# Fitting a nanobody to the strand and helix of TFB5

The surface of TFB5 covered by this nanobody combines an exposed β-strand with a neighbouring helix. The strand offers backbone hydrogen bonds, while the helix presents a mixture of charged and hydrophobic side chains. The target is general transcription and DNA repair factor IIH subunit TFB5, from Heterotrichida.

Target sequence: MVKKSEGIFICCDEPIKQYLRYLDQNHKFIIRDLGEGQLFIRQDAIKSVKEWVEEYLDQQTFRKPESANNFTN

Starting nanobody: QVQLVQSGGGLVQAGGSLRLSCAASVRISSLLNMGWYRQAPGKQRELVADIFIGGLIIYADSGKGRFTISRDNAKNTVYLQMNRLKPEDTAVYYCHARLRGYGPERAWGQGTQVTVSS

Co-folded model of the target and the binder:
């Protein structure tokens, strides 16, 4: 018997958990915060969560032109 | 294209353990995620566990606490450790992966039978 309220367990590090909690304010997908880098989320949110995490990580790994320390200008 | 080579599986008595392996033909750093689905006769394919970039790990409710997904980046391999197996875990287990950055395309392994006898 599968209930509609059953969800998916997520384990992640703190930066990703903070990002997901920020998104939860508007998207309302977290069923329960389990502590210690764990979340229980709605099953129908899995696809969205994966996409949001991908965007987050792409933004963090993107190199900016102004990262050089040795330039005098 | 990503090729996925599965190993492991087979017949085991209830309460037993199996470890499934899946090696990718590309470096894991180029994958968005890698993990496992299963399909029992007469049922739709369902998620078991998935490792996503950034260390995000996802478990379906059915195996939580009994199944552990892990990966070895040096070997481009993902493992599914299945403990305390039940007859309800009998299914064909499929490794899957998706490349980072482009489209919804997924790569699938050919599947391996896991049979849990009581």
């Amino acid at each position: 018997m599968v209930k509609k309220s059953e969800g998916i367990f997520i384990c992640c590090d703190e930066p990703i958990k903070q990002y997901l909690r920020y998104l939860d304010q508007n998207h309302k997908f977290i069923i329960r915060d389990l502590g210690e880098g764990q979340l229980f989320i709605r099953q129908d949110a899995i696809k969205s969560v994966k996409e949001w995490v991908e965007e987050y990580l792409d933004q963090q790994t993107f190199r900016k032109p102004e990262s050089a320390n040795n330039f005098t200008n | 294209q990503v090729q996925l080579v599965q190993s492991g599986g087979g017949l085991v008595q209830a309460g037993g353990s199996l470890r499934l392996s899946c090696a990718a033909s590309v470096r894991i750093s180029s994958l968005l995620n890698m993990g496992w689905y299963r399909q029992a006769p007469g049922k739709q394919r369902e998620l078991v566990a998935d490792i996503f970039i950034g260390g995000l790990i996802i478990y379906a409710d059915s195996g939580k606490g009994r199944f552990t997904i892990s990966r070895d980046n040096a070997k481009n391999t993902v493992y599914l450790q299945m403990n305390r197996l039940k007859p309800e875990d009998t299914a064909v287990y499929y490794c899957h992966a998706r490349l980072r950055g482009y489209g919804p395309e997924r790569a699938w392994g050919q599947g391996t039978q896991v049979t849990v006898s009581s």

All structures and binding effects described here are computed rather than measured. Residues are numbered sequentially along each chain, without an antibody numbering scheme. Each design is made from, and compared with, the best one so far, called the parent sequence.

At the start, CDR2 supplies most of the interface. The backbones of binder I57 and Y59 pair with target C11 and F9, while binder D50, F52 and I53 meet the helix, alongside L32 of CDR1.

## The binder's face against the helix

The replacements D50->F and I58->V are predicted to render the binder less potent at binding than the parent sequence. Binder D50 forms a salt bridge with target K50, whereas phenylalanine can only rest against that lysine. The shorter V58 gives up packing against target I8 and K50 and merely grazes F9, I10 and I46. Either loss could account for the result, and the parent is kept.

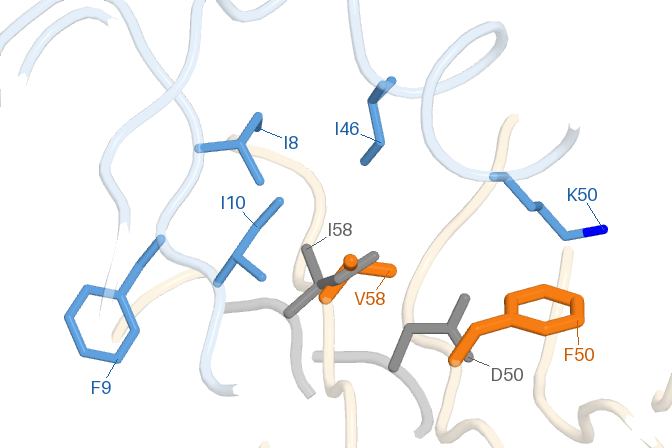
D50->F and I58->V are shown with target I8, F9, I10, I46 and K50, with old side chains gray, new ones orange and target residues blue. Dashes in these pictures mark polar contacts in a single prediction; the text goes by what most predictions agree on, which may be fewer bonds.

Checked in silico, L32->R with I53->S looks like a large downgrade. In the parent, binder L32 lies against target E54, and binder I53 against target L57. The variant cannot be placed reliably, so it has no new contacts to interpret, although the removal of hydrophobic surface is a plausible cause.

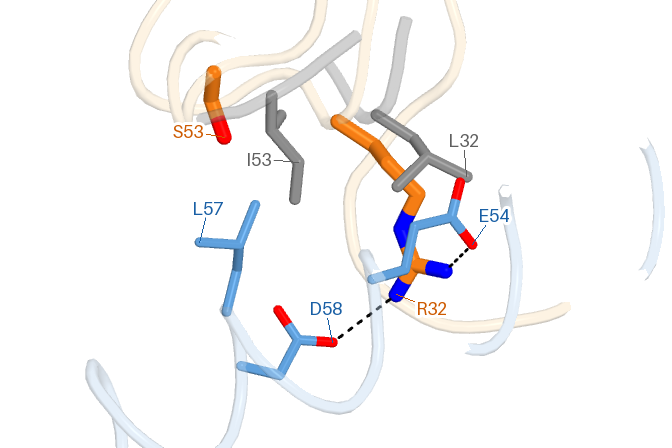
L32->R and I53->S are shown with target E54, L57 and D58.

The variant with L32->Y and Y59->D is predicted to engage the target about as strongly as the parent sequence does. Binder Y32 spans target E54, L57 and D58 and hydrogen bonds to D58, but some packing elsewhere disappears, perhaps cancelling the gain. Binder D59 keeps the bond to target F9, which uses only backbone atoms. Neither replacement is retained.

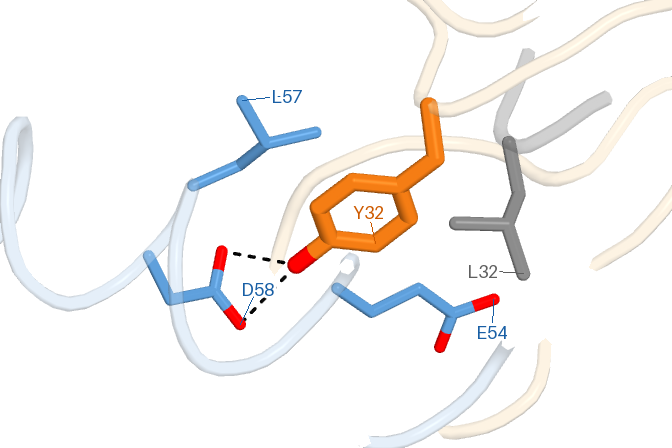
L32->Y is shown with target E54, L57 and D58.

Applied to the parent sequence, F52->D with G101->S strongly disfavors predicted binding. Binder F52 covers target K50, V53 and E54, while G101 in CDR3 has no stable contact. No dependable complex emerges for the variant. A likely reason is that aspartate removes a broad nonpolar ring and brings a negative charge near target E54.

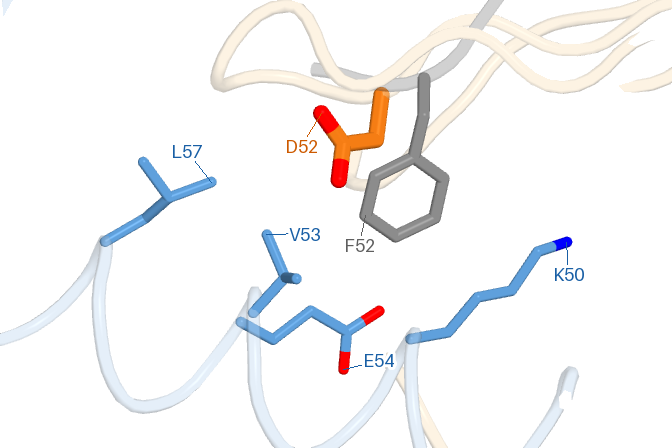
F52->D is shown with target K50, V53, E54 and L57.

The variant with F52->Y and G101->A looks, in the prediction, like a better binder than the parent sequence. Tyrosine keeps an aromatic ring, now against target E54 and L57, and adds hydrogen bonds to target K50 and E54. Binder A101 touches target E54 and D58, and its backbone bonds to D58. A ring with a polar tip seems suited to this partly charged surface, though the credit cannot be divided between the replacements. Both are carried forward.

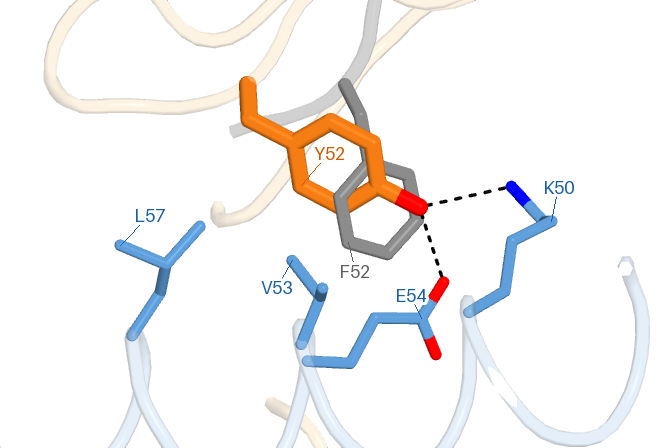
F52->Y is shown with target K50, V53, E54 and L57.

## Between strand and helix, and along the acidic rim

In the presence of I58->L, predicted binding appears enhanced. In the current parent, binder I58 contacts target I46, whereas leucine reaches both I10 on the target's strand and K50 on its helix. Binder D61 also gains hydrogen bonds to the backbone of target E6 and G7. Because the side chains are isomers, the benefit probably comes from shape, with leucine branching farther from the backbone. L58 joins the parent sequence.

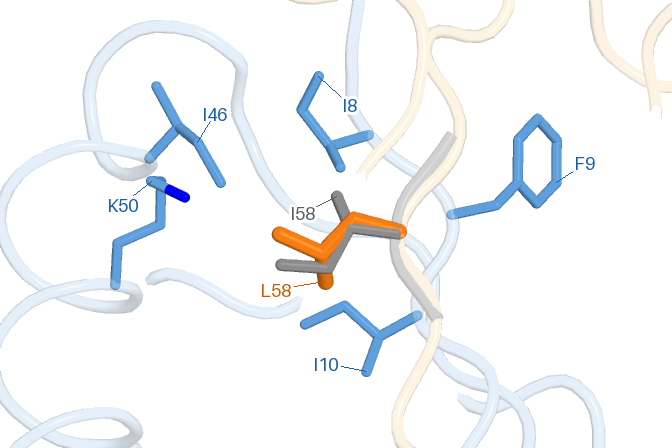
I58->L is shown with target I8, F9, I10, I46 and K50.

Y102->E is expected to render the binder less potent at binding than the parent sequence. Y102, in CDR3, rests on target E55 and hydrogen bonds to it. Glutamate loses these contacts and sits near the negative charge of target D58, so lost contact and repulsion probably both contribute. Tyrosine stays.

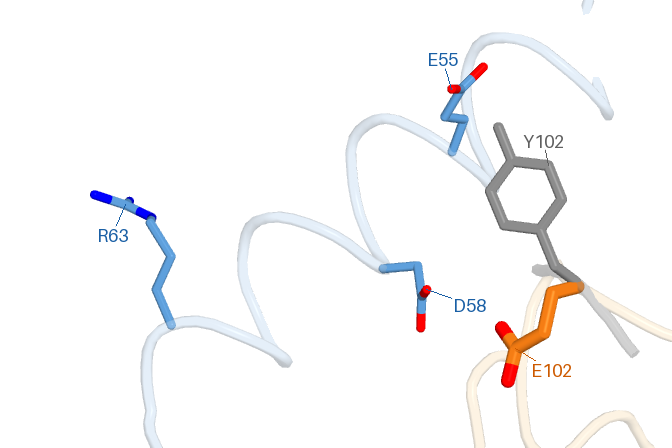
Y102->E is shown with target E55, D58 and R63.

Evaluated in silico, L56->I with L58->N looks like a severe downgrade. Binder L56 normally nestles against target C12, I16 and V53, and binder L58 against target I10 and K50. The variant has no trustworthy bound arrangement. Altered branching at one position and a polar amide at the other may spoil the fit to this largely hydrophobic patch.

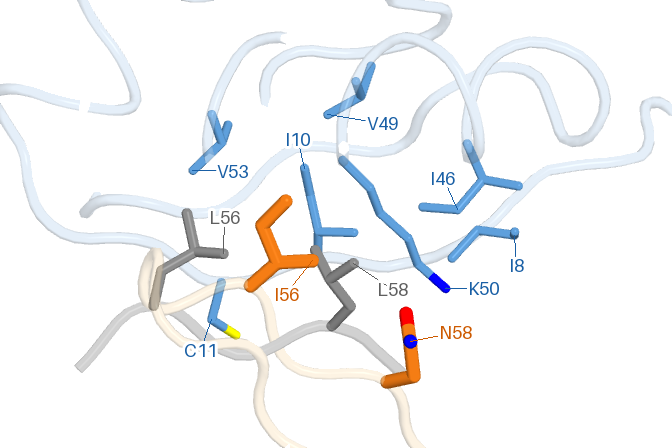
L56->I and L58->N are shown with target I8, I10, C11, I46, V49, K50 and V53.

The variant with L32->P and I57->T is computed to engage the target about as strongly as the parent sequence does. Proline trades leucine's contacts with target E54, L57 and D58 for target F62. Binder R98 takes over from R100 in forming a salt bridge to target D58, which may compensate. Binder T57 preserves the backbone bond to target C11. The parent remains unchanged.

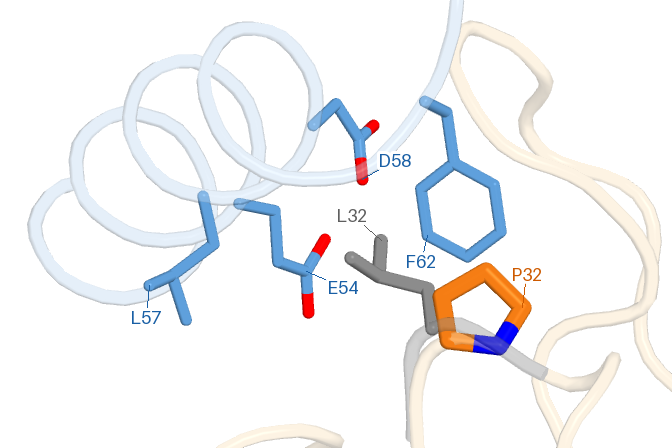
L32->P is shown with target E54, L57, D58 and F62.

Applied to the parent sequence, L58->W with Y102->H heavily disfavors modelled binding. Tryptophan spreads over target I8, I10, I41, I46, V49 and K50, and histidine retains a hydrogen bond to target E55. However, the binder shifts, and target K50 loses its salt bridge to binder D50 and its hydrogen bond to binder Y52. The bulky ring may gain its local packing at the expense of the surrounding interface.

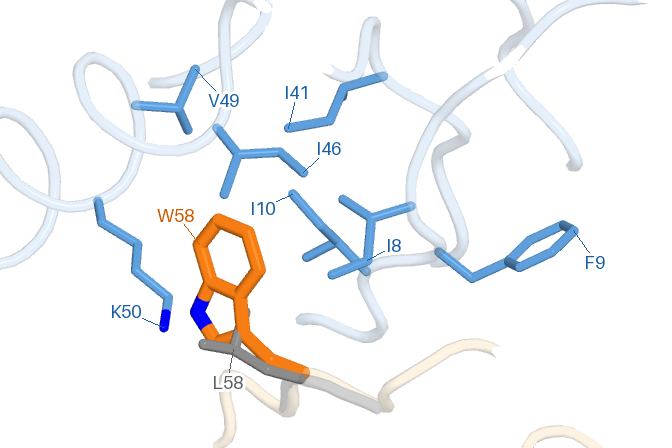
L58->W is shown with target I8, F9, I10, I41, I46, V49 and K50, with the old binder superimposed on the new pose.

## The middle and far end of the helix

The variant with L32->Q and G55->Y looks, by computation, like a far worse binder than the parent sequence. Glutamine exchanges packing along target E54, L57 and D58 for a hydrogen bond to E54. In CDR2, G55 only brushes target C11, whereas tyrosine presses against target I16 and L57. The binder moves, with its L56 leaving target I16 and its Y52 leaving target L57, which suggests that the new ring displaces existing contacts.

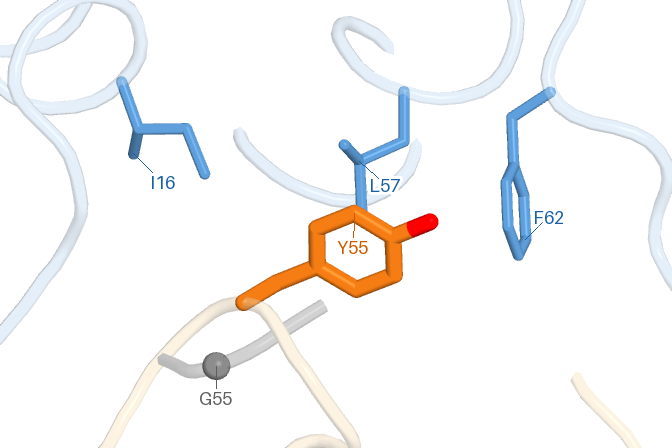
G55->Y is shown with target I16, L57 and F62, with the old binder superimposed on the new pose.

In the presence of D50->E and Y52->Q, predicted binding appears diminished. Glutamate maintains the salt bridge to target K50. Glutamine also touches that lysine, but lacks tyrosine's hydrogen bonds and its packing against target E54 and L57. The missing ring is the likelier cause, although this pair does not isolate it.

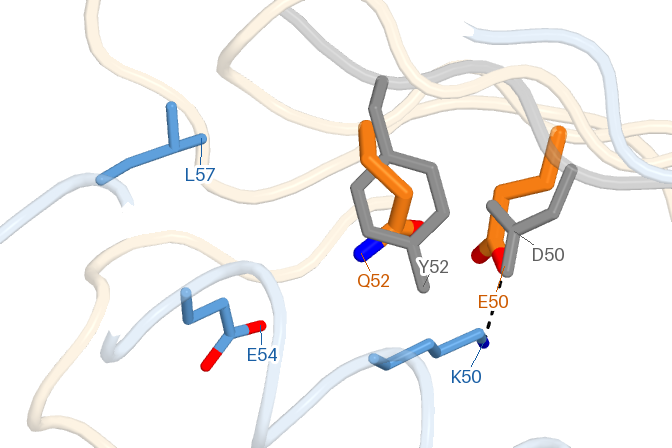
D50->E and Y52->Q are shown with target K50, E54 and L57.

N33->L and Y52->R are predicted to render the binder much less potent at binding than the parent sequence. N33, in CDR1, only skims target K50 and E54, the residues to which binder Y52 hydrogen bonds. The variant's position on the target is too uncertain to interpret. Arginine may be a poor substitute because it is flexible and would bring a positive charge near target K50.

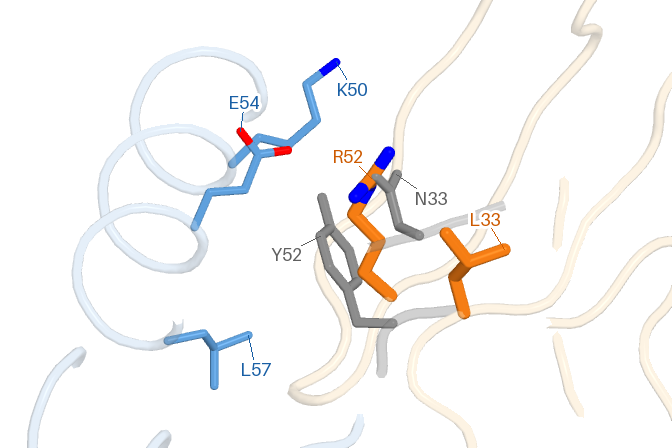
N33->L and Y52->R are shown with target K50, E54 and L57.

Checked in silico, I53->S with R100->L looks like a major downgrade. Binder I53 rests on target T61, while R100 in CDR3 lies along target D58 and F62 and forms a salt bridge with D58. Neither new side chain holds a lasting contact, so the binder appears to lose its grip on the far end of the helix. The parent again stays as it is.

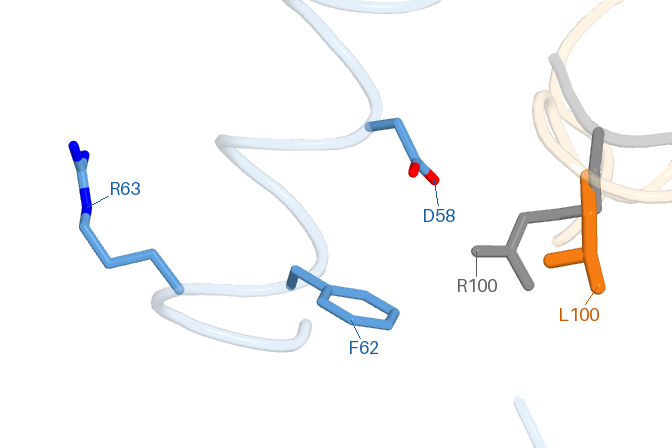
R100->L is shown with target D58, F62 and R63.

## The strand edge and the loops around the helix

The variant with Y59->S and E105->T is predicted to engage the target more strongly than the parent sequence does. Binder S59 keeps the backbone bond to target F9, and position 105 in CDR3 makes no persistent contact before or after. Elsewhere, binder R98 and R106 gain salt bridges to target E51, while binder D61 loses contacts with target S5 and E6. Removing a negative charge from CDR3 may free its arginines to meet the target, but neither replacement is tested alone. Both enter the parent sequence.

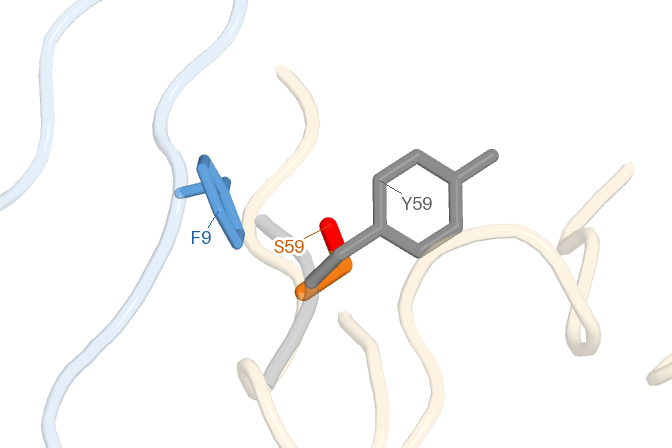
Y59->S is shown with target F9.

Applied to the parent sequence, Y52->F with L58->I strongly disfavors computed binding. These replacements restore the starting residues. Phenylalanine still lies against the helix but cannot make tyrosine's hydrogen bonds to target K50 and E54, and isoleucine contacts target I8 and I46 in place of I10 and K50. The salt bridges to target E51 also vanish. The result agrees with the earlier gains involving these positions.

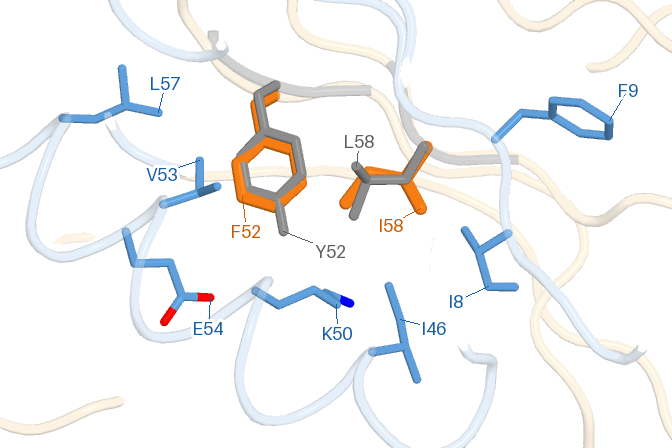
Y52->F and L58->I are shown with target I8, F9, I46, K50, V53, E54 and L57.

The variant with Y52->F and R98->F looks like a worse predicted binder than the parent sequence. Binder F52 covers target K50, V53, E54 and L57 without hydrogen bonding to them. Binder F98 touches target E54, but gives up arginine's salt bridges to E51 and E54. Nonpolar contact alone seems an inadequate match for this charged stretch.

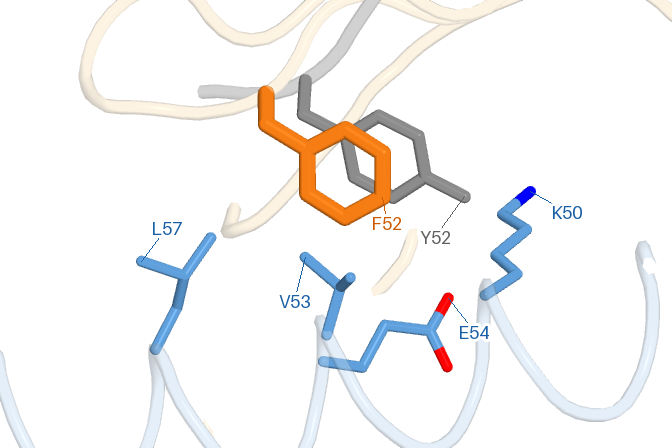
Y52->F is shown with target K50, V53, E54 and L57.

In the presence of Y52->H and R106->G, modelled binding appears diminished. Histidine keeps a hydrogen bond to target E54, but loses the bond to target K50 and the packing against target L57. Glycine removes binder R106's salt bridge to target E51, and the binder settles in a different position. Either the smaller ring or the missing charge could be responsible.

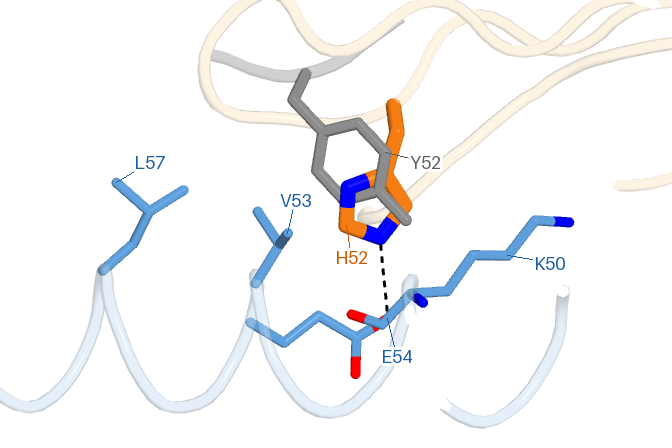
Y52->H is shown with target K50, V53, E54 and L57.

L32->N and L56->S are expected to render the binder far less potent at binding than the parent sequence. Asparagine offers a hydrogen bond to target D58 in place of packing across target E54, L57, D58 and F62. Serine keeps contact with target I16 but loses C12 and V53. The binder shifts, breaking the salt bridge of its D50 and the hydrogen bonds of its Y52, so one or both leucines may help hold those polar groups in register. The parent is kept.

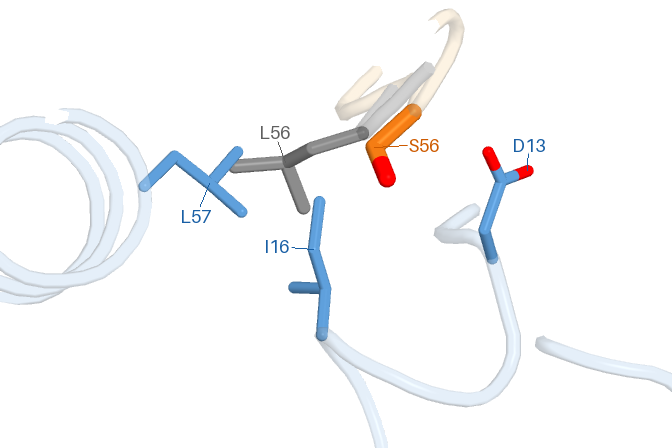
L56->S is shown with target D13, I16 and L57, with the old binder superimposed on the new pose.

## The interface as a whole

The best design carries F52->Y, I58->L, Y59->S, G101->A and E105->T. It is predicted to bind far better than the starting nanobody, and its interface is modelled with confidence.

Final sequence: QVQLVQSGGGLVQAGGSLRLSCAASVRISSLLNMGWYRQAPGKQRELVADIYIGGLILSADSGKGRFTISRDNAKNTVYLQMNRLKPEDTAVYYCHARLRAYGPTRAWGQGTQVTVSS

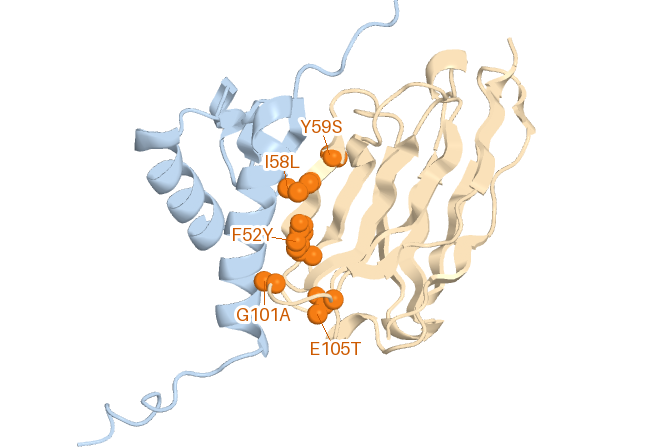
The final complex is shown with the target pale blue, the binder pale orange and the side chains that differ from the start as orange spheres.

The predictions favor a binder that pairs with the target's strand, fills the space beside it with medium-sized hydrophobic groups, and complements the charges on the helix. Binder positions 57 and 59 pair through their backbones and tolerate the side chains tried there. Positions 56 and 58 favor leucine, with the clearest evidence at 58, where a single replacement isolates the gain. Position 52 favors tyrosine, which combines packing with hydrogen bonds to target K50 and E54.

Around this centre, the favored pattern places an acid at binder position 50 opposite target K50, and arginines at binder positions 98, 100 and 106 along target E51, E54 and D58. Binder I53, A101 and Y102 extend the contact along the helix. Binder position 32 accommodates leucine, tyrosine or proline, all of which offer nonpolar surface.

Most replacements come in pairs, so the cautions are largely inferences. The predictions disfavor an acid at binder position 102, small polar residues at 53, 56 or 58, bulky rings at 55 or 58, and loss of either the ring or the hydroxyl of Y52.